Reshaping a nanobody against a bacterial methyltransferase

The target was demethylmenaquinone methyltransferase / 2-methoxy-6-polyprenyl-1,4-benzoquinol methylase from Micromonospora viridifaciens.

Target sequence: MDAAKQTLVDVFAKRARNYDITSNFMYAAGMRIARYRRMSVDFLDLRPGDTVVDAGCGTGLNFPLILDRIGPTGRIIGVDFSGEMLAQAERRVAREGWTNVELIQADLETFEFPPCDGIIAFLSITLLPRYDETIARGYAALRPGRRWVVHDYKLPGWWPERMLHLLEPLIKPFGGSMDMAARRPWESIRRYGVDAAVIDRYFGFAVFAYGSAR

Starting nanobody, numbered sequentially along the chain: QVQLQESGGGLVQAGGSLRLSCAASGGTISTYSMGWFRQAPGKEREFVAASTYITGMTYYADSVRGRFTISRDNAKNTVYLEMNSLKPEDTAVYYCAATRIVVVGGGRPSSYAFWGQGTQVTVSS

The two are predicted to dock like this:
Amino acid sequence: MDAAKQTLVDVFAKRARNYDITSNFMYAAGMRIARYRRMSVDFLDLRPGDTVVDAGCGTGLNFPLILDRIGPTGRIIGVDFSGEMLAQAERRVAREGWTNVELIQADLETFEFPPCDGIIAFLSITLLPRYDETIARGYAALRPGRRWVVHDYKLPGWWPERMLHLLEPLIKPFGGSMDMAARRPWESIRRYGVDAAVIDRYFGFAVFAYGSAR
Amino acid sequence: QVQLQESGGGLVQAGGSLRLSCAASGGTISTYSMGWFRQAPGKEREFVAASTYITGMTYYADSVRGRFTISRDNAKNTVYLEMNSLKPEDTAVYYCAATRIVVVGGGRPSSYAFWGQGTQVTVSS
């Protein structure tokens, strides 16, 4: 009887198609993150020779974009709490032959920002309970007119507050919490800086915020 | 505050070998990038070798690559510089230095916060 064999063929075809759709979704999400990373670095308004703090630098994915703008006379200071992330960042820097990248294992909530020409926090600042104080300390170290840039996820304004609990299964696998979802680093960027901008993307789930040091 | 004390310098014939030691106290070298620098008379202090604490990667100045080896002994809280095939141009005061910064390529003297007193190495013809 061929009906049972045809049913199995149909099930495998559906699974194969769903797998292809899932793989294309993951690829598209990766391209969006890469685009947002480029946008965040562009918002820094960097110049050749600039010193940039990459706050929560992870494995150093911002470094090539920053270096393209600041050149060999510039300097990157990459800060992360995770030794595993910084080990990967060190390997990347060594492989690429970059000689103007410094890596520091530190807690951003206590980190003493050096004098600098730009600060970027890409998918990192909402991990900090005391993000407001961290942003304030960063502004104090920025040279006048230079930018603090934050990119993170947020709740869109159209999302009902009473349905906040529906987000918990989506963020918990990434170490997230509802406290992280409630954090509003764009308010800190606006509070301590001048000429601030807040830019929403992805239906209001993604935010960019930047401001200039007084 | 980590304190550093170099030893093992001296006079050696060209082609000879020396082992410099840098004993650390008041801190654990496993949490520091460790470097060796040297200063010849009339010259600025220059990078020789470094070992980073996050990955343990080592970096060497081109003038010493293949002849010098930096290593650590965490149990003795000591960093070494094995110097082989020494040349008269290796004559300098050698300094041990420490920092909490990982600088790929070893960095500049300004990247290092803690310094030893130096040990003289003299290579005769």
């Amino acid at each position: 009887m061929d009906a049972a064999k045809q049913t199995l063929v149909d099930v495998f075809a559906k699974r194969a198609r769903n797998y292809d759709i899932t793989s294309n979704f993951m690829y598209a999400a990766g391209m969006r993150i890469a685009r947002y990373r480029r946008m965040s670095v562009d918002f820094l308004d960097l110049r050749p020779g600039d010193t940039v703090v990459d706050a929560g630098c992870g494995t150093g994915l911002n470094f090539p974009l920053i270096l393209d703008r600041i050149g060999p006379t510039g300097r990157i200071i990459g800060v992360d709490f995770s030794g595993e992330m910084l080990a990967q960042a060190e390997r990347r820097v060594a492989r690429e032959g970059w000689t103007n990248v410094e890596l520091i294992q530190a807690d951003l909530e206590t980190f003493e920002f050096p004098p600098c020409d730009g600060i970027i926090a890409f998918l990192s600042i909402t991990l900090l309970p005391r993000y407001d104080e961290t942003i304030a300390r960063g502004y104090a170290a920025l040279r006048p007119g230079r930018r603090w840039v934050v990119h993170d996820y947020k709740l869109p304004g159209w999302w009902p507050e009473r349905m906040l609990h529906l987000l918990e299964p989506l963020i918990k696998p990434f170490g997230g919490s509802m406290d992280m979802a409630a954090r509003r680093p764009w308010e800190s960027i606006r509070r301590y800086g001048v000429d601030a901008a807040v830019i929403d993307r992805y239906f209001g789930f993604a935010v960019f915020a930047y401001g200039s040091a007084r | 505050q980590v304190q550093l004390q170099e030893s093992g310098g001296g006079l050696v014939q060209a082609g000879g070998s020396l082992r410099l030691s840098c004993a650390a106290s008041g801190g654990t070298i496993s949490t520091y990038s460790m470097g060796w620098f040297r200063q010849a008379p009339g010259k600025e202090r220059e990078f020789v070798a470094a070992s980073t604490y996050i990955t343990g990667m080592t970096y060497y100045a081109d003038s010493v690559r293949g002849r010098f080896t930096i290593s650590r002994d965490n149990a003795k809280n000591t960093v070494y510089l094995e110097m082989n095939s020494l040349k008269p141009e290796d004559t300098a005061v050698y300094y041990c230095a420490a920092t909490r910064i990982v600088v790929v390529g070893g960095g500049r003297p300004s990247s290092y916060a803690f310094w030893g007193q130096g040990t003289q190495v003299t290579v005769s013809s």

All structures and outcomes here were computed, so a prediction rather than an assay settled each verdict.

With Val104→Leu + Ser111→Asp in the nanobody, the first step, binding was predicted to be severely compromised. Val104, in the binder's CDR3 loop, had rested against Val93 and Ala94 on a target helix, while Ser111 had only grazed the target's Glu102. The variant could not be placed reliably on the target. Leucine may have been too long for the spot, or aspartate may have been repelled by the glutamate, but the two effects could not be separated.

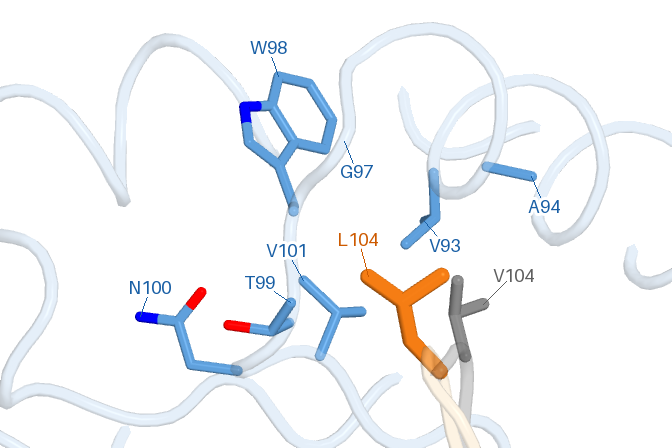
Val104→Leu overlaid on the earlier pose, with the old side chain in gray, the new one in orange and target residues, including Val93 and Ala94, in blue. Throughout, dashed lines are the polar contacts of just the one model drawn; a bond that most other predictions lack is treated as absent in the text.

The story with Thr52→Val + Thr55→Glu was that it bound far worse in the prediction than the starting design. Both threonines, in the binder's CDR2, had formed hydrogen bonds to the target's Glu90, and Thr55 had also touched target Ala87. No dependable binding arrangement emerged afterward. Valine keeps threonine's shape but lacks its hydroxyl, and glutamate would bring a negative charge up to Glu90, so either replacement could have spoiled the fit around that acid.

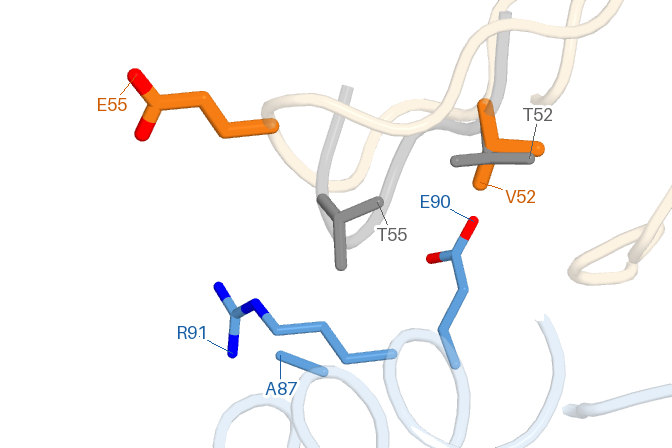
Thr52→Val + Thr55→Glu overlaid on the earlier pose, beside target Ala87, Glu90 and Arg91.

Against the target, the Ile101→Asn + Val104→Tyr form was predicted to perform far worse than the starting design. The binder's Ile101 had lain against Glu102 and Ile104 on a target strand, and its Val104 against the helix. The variant's position was too uncertain to read contacts from. Asparagine probably gave up nonpolar contact with the strand, and the tyrosine ring may have crowded the helix, though neither was tested alone.

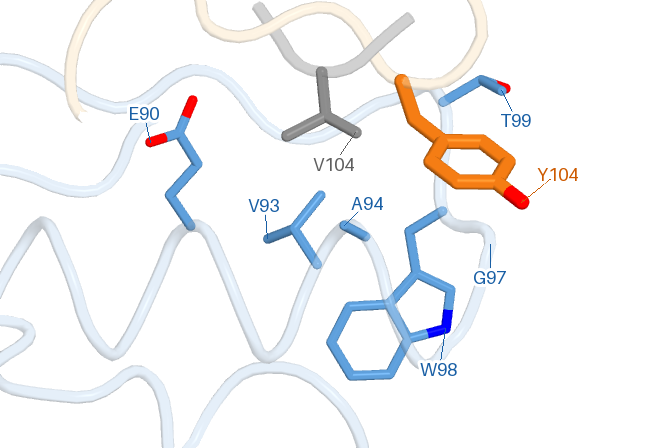
Val104→Tyr with nearby target residues, including Val93, Ala94 and Trp98.

Provided Val104→Pro + Arg108→Tyr was present, the binder's predicted hold on the target tightened. Pro104 kept the contact with target Val93 and let go of Ala94, while binder position 108 made no lasting contact as either arginine or tyrosine. The contacts therefore did not explain the gain. Proline is compact and restricts the backbone, so it may have steadied CDR3, but the credit belonged to the pair. Both replacements entered the working design.

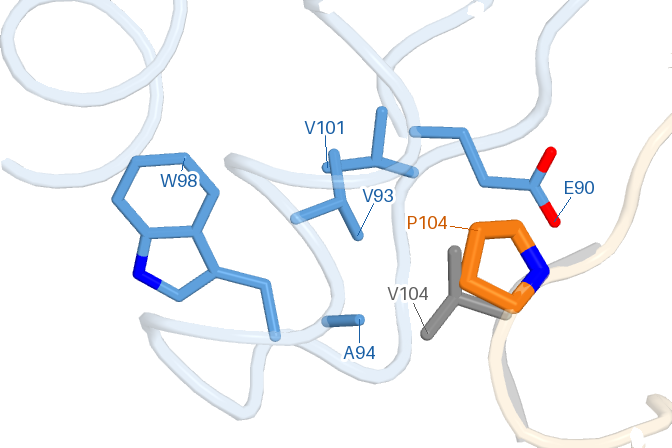
Val104→Pro with target Glu90, Val93, Ala94, Trp98 and Val101.

When Met57→Tyr was made in the working design, modelled binding suffered badly. The binder's methionine had lain across target Glu90 and Arg91, and tyrosine kept both contacts while also reaching Ala94. Nothing in those contacts accounted for the loss. A rigid ring may have suited the helix surface less well than a flexible chain, and touching more of the target was evidently no guarantee of a better design.

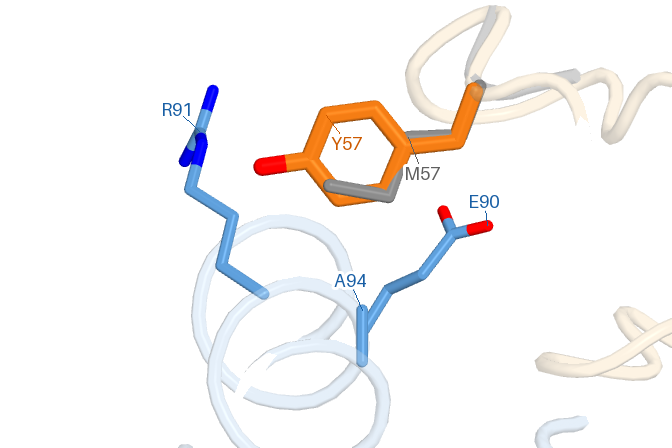
Met57→Tyr with target Glu90, Arg91 and Ala94.

For the Thr55→His + Ser111→Arg variant, the verdict was much weaker predicted binding than the working design. Binder Thr55 had fitted against target Ala87 while hydrogen bonding to Glu90, and binder Ser111 had sat at the fringe of the interface. The variant found no convincing placement. Histidine can form hydrogen bonds, but its ring probably could not reproduce the geometry of a small hydroxyl. The long arginine may have contributed too.

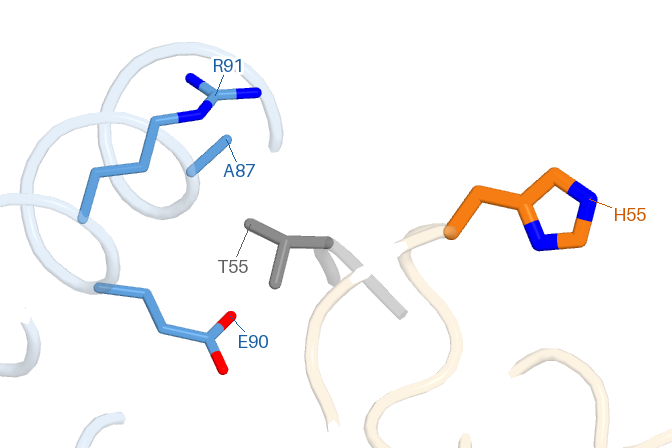
Thr55→His overlaid on the earlier pose, beside target Ala87, Glu90 and Arg91.

The Tyr59→Val form performed worse against the target than the working design, according to the prediction. The binder's tyrosine had supplied another hydrogen bond to target Glu90, whereas the short, nonpolar valine made no consistent contact. The binder also shifted. Its Val103 came to touch target Glu90 and Leu103, pairing backbones with the latter, while its Met57, Val102 and Pro104 lost their respective contacts with target Arg91, Glu90 and Val93. This single replacement suggested that the tyrosine helped hold the binder in position at this stage.

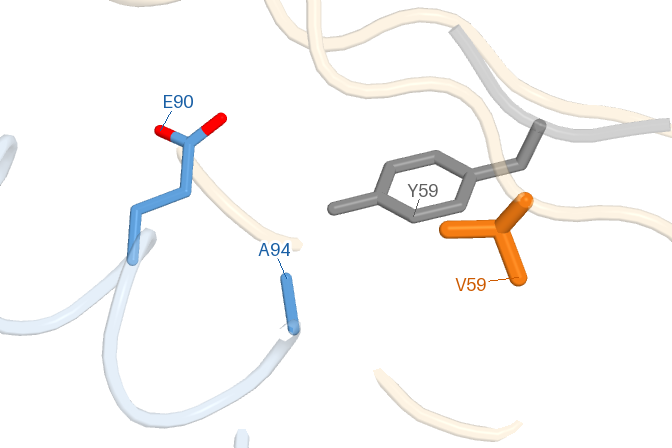
Tyr59→Val with target Glu90 and Ala94.

With Tyr53→Arg present, the binder's computed grip loosened relative to the working design. Tyr53 had only brushed the target's Gln105, and arginine formed a hydrogen bond to it. Elsewhere, target Glu102 gained a hydrogen bond from binder Ser111 but lost its contact with binder Ile101. Exposed hydrogen bonds compete with water and often add little, so the new ones may not have repaid the lost packing.

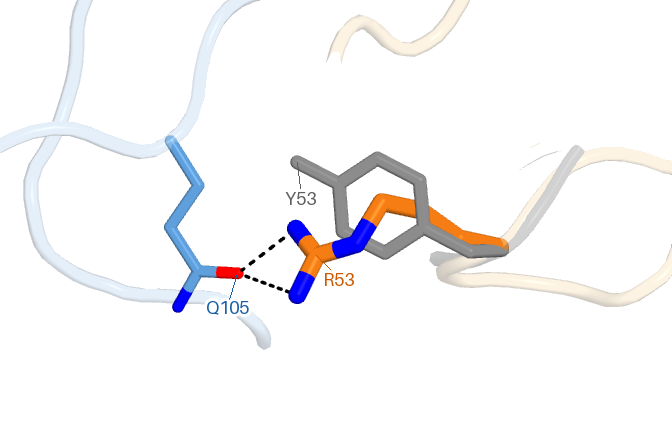
Tyr53→Arg with target Gln105.

Making Met57→Gln + Pro104→Glu in the working design was predicted to impair binding greatly. Binder Met57 had covered target Glu90 and Arg91, and binder Pro104 had leaned on target Val93. No trustworthy complex was obtained with the two more polar side chains. Glutamate would both free the backbone and put a charge beside a nonpolar patch, a plausible cause, although the glutamine's share remained unknown.

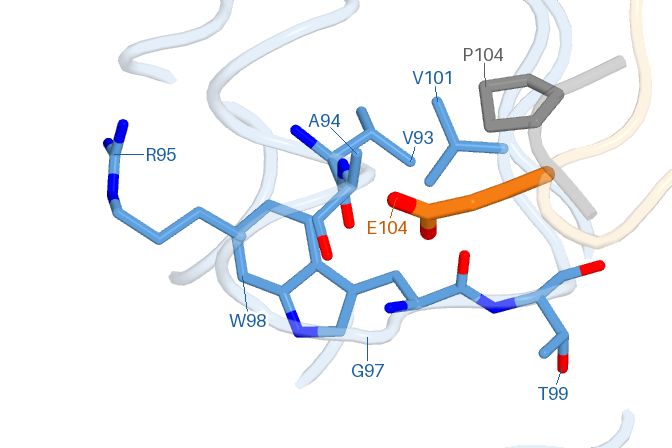
Pro104→Glu overlaid on the earlier pose, with target residues including Val93, Ala94, Gly97 and Trp98.

As for Thr52→Gln + Ser111→Asn, the variant was expected to bind far worse than the working design. Binder Thr52 had both touched and hydrogen bonded to target Glu90, while binder Ser111 had hardly met the target. The new side chains could not be located with confidence. Glutamine is polar but carries its donor farther from the backbone. Together with the earlier valine, this hinted that position 52 needed both small size and a hydroxyl, although each step included a second replacement.

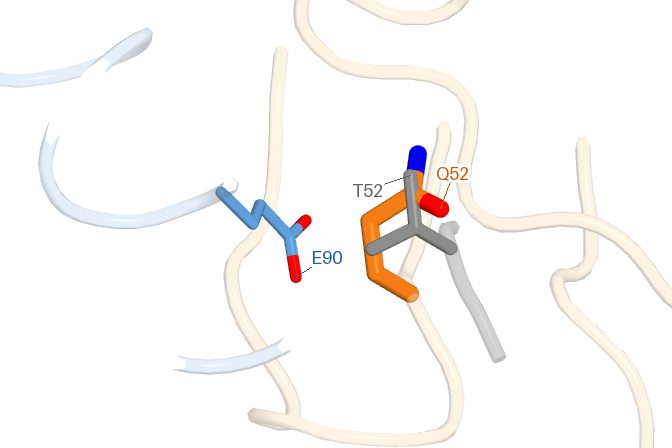
Thr52→Gln with target Glu90.

Against the target, the Tyr59→Glu + Arg100→Asn form fell far below the working design in predicted binding. Binder Tyr59 had donated a hydrogen bond to target Glu90, and binder Arg100 had made only glancing contact with target Leu103. The variant had no well-defined position. Swapping a donor for an acid near Glu90 probably introduced repulsion, and removing arginine's positive charge may also have hurt at a site bearing glutamates.

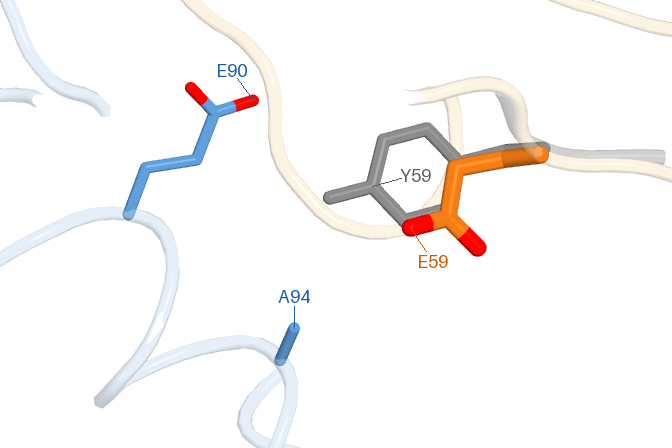
Tyr59→Glu with target Glu90 and Ala94.

Once Ile54→Glu + Val102→Phe was present, the working design's predicted hold weakened sharply. Binder Ile54 had covered the nonpolar Leu86 and Ala87 of the target helix. Binder Val102 had nestled against target Glu90 and Leu103, with a backbone hydrogen bond to the latter. With no reliable structure for the altered complex, the likely explanations were a charge on a greasy patch, a ring too bulky to let the backbones meet, or both.

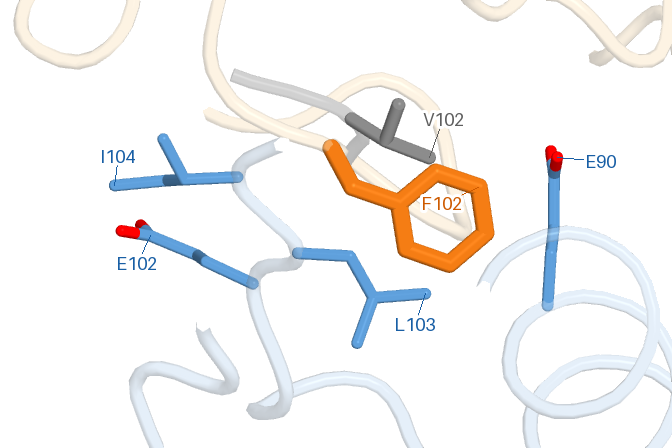
Val102→Phe overlaid on the earlier pose, beside target Glu90, Glu102, Leu103 and Ile104.

When Val103→Pro was made, predicted binding improved on the working design. Neither residue at this binder position kept a steady contact with the target, but others adjusted. Binder Pro104 moved from target Val93 to Thr99 and Val101, and binder Tyr53 gained a hydrogen bond to the backbone of target Gln105. The benefit seemed indirect, perhaps because consecutive prolines set CDR3 in a more suitable shape. Pro103 was carried forward.

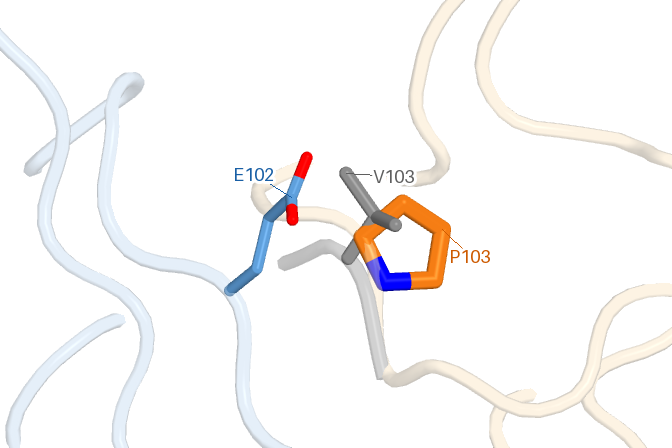
Val103→Pro with target Glu102.

The upshot for Ser33→Asn + Gly106→Ile was far better predicted binding than the working design. Neither binder position, 33 in CDR1 or 106 in CDR3, held a lasting target contact before or after, yet the binder settled differently. Its Tyr53 gained a hydrogen bond to the backbone of target Leu103, its Ile54 reached that same leucine, and its Arg100 came to lie against target Glu102. In exchange, binder Met57 left target Glu90, binder Ile101 left target Ile104, and binder Val102 gave up its backbone bond to target Leu103.

The replacements may have reshaped the loops from within, since isoleucine allows far fewer backbone conformations than glycine and asparagine offers different hydrogen bonds from serine. Their separate contributions were unknown, and both joined the working design.

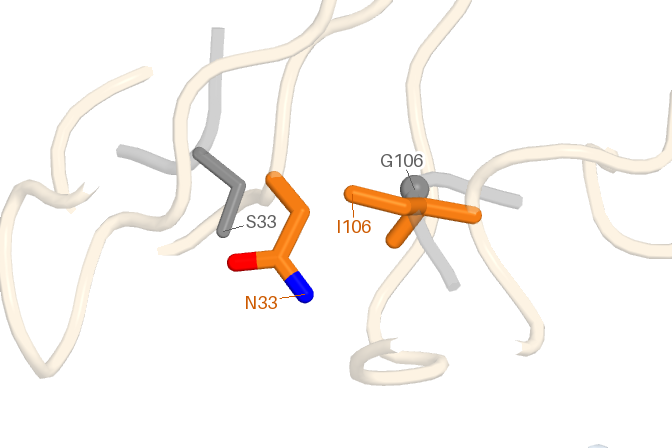
Ser33→Asn + Gly106→Ile, with no target residue close enough to be drawn.

Against the target, the Pro104→Met form was predicted to do far worse than the working design. Binder Pro104 had by then tucked against target Val93, Gly97 and Trp98, where the helix gives way to a loop. With methionine, no credible placement remained. This step isolated position 104 and suggested that it needed a compact residue, consistent with valine and proline being accepted while the variants carrying leucine, tyrosine or glutamate fared poorly.

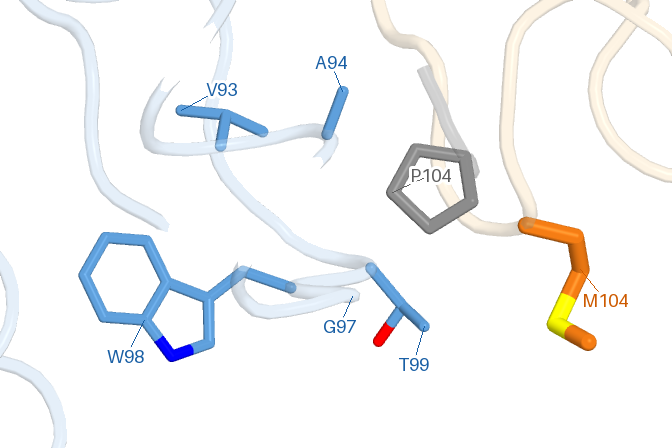
Pro104→Met with target Val93, Ala94, Gly97, Trp98 and Thr99.

The best design overall carried Ser33→Asn + Val103→Pro + Val104→Pro + Gly106→Ile + Arg108→Tyr. It was predicted to bind far better than the starting nanobody, with a confidently modelled interface.

Final sequence: QVQLQESGGGLVQAGGSLRLSCAASGGTISTYNMGWFRQAPGKEREFVAASTYITGMTYYADSVRGRFTISRDNAKNTVYLEMNSLKPEDTAVYYCAATRIVPPGIGYPSSYAFWGQGTQVTVSS

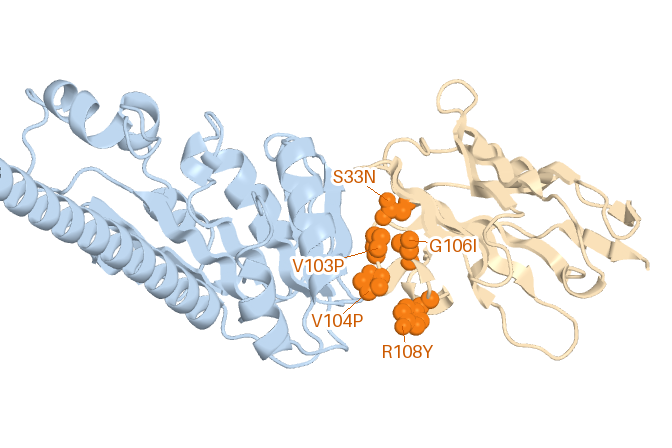
The whole final complex, with the target in pale blue, the binder in pale orange and the side chains that differ from the start as orange spheres.

On the target's helix, the predictions favored small hydroxyl side chains around Glu90, supplied by binder Thr52 and Thr55, and a nonpolar residue at binder position 54 to cover target Leu86, Ala87 and neighboring Leu103. Tyrosine was preferred to arginine at binder position 53, and it ended up hydrogen bonding to the backbone of target Leu103 and Gln105. Binder Met57 and Tyr59 also beat their replacements when tested, although neither was among the final contacts.

Along the target's strand, the predictions favored a CDR3 able to pair backbone to backbone, with binder Arg100 bonded to target Leu103 and binder Val102 to target Val101. Aliphatic side chains filled in around that pairing, binder Ile101 against target Arg75 and Glu102, and binder Val102 against target Glu90, Val93 and Leu103. The binder's Pro103 met target Glu90, and its compact Pro104 fitted the end of the helix.

The clearest things to avoid were a long side chain at binder position 104 and tyrosine at 57. Paired replacements also argued, less directly, against acids near target Glu90 or the nonpolar patches, against losing the threonine hydroxyls, and against a polar residue at binder position 101 or a bulky one at 102. Every step that improved predicted binding added a proline to CDR3 or removed a glycine from it, suggesting that this target favored a more constrained loop with the CDR2 side chains left intact.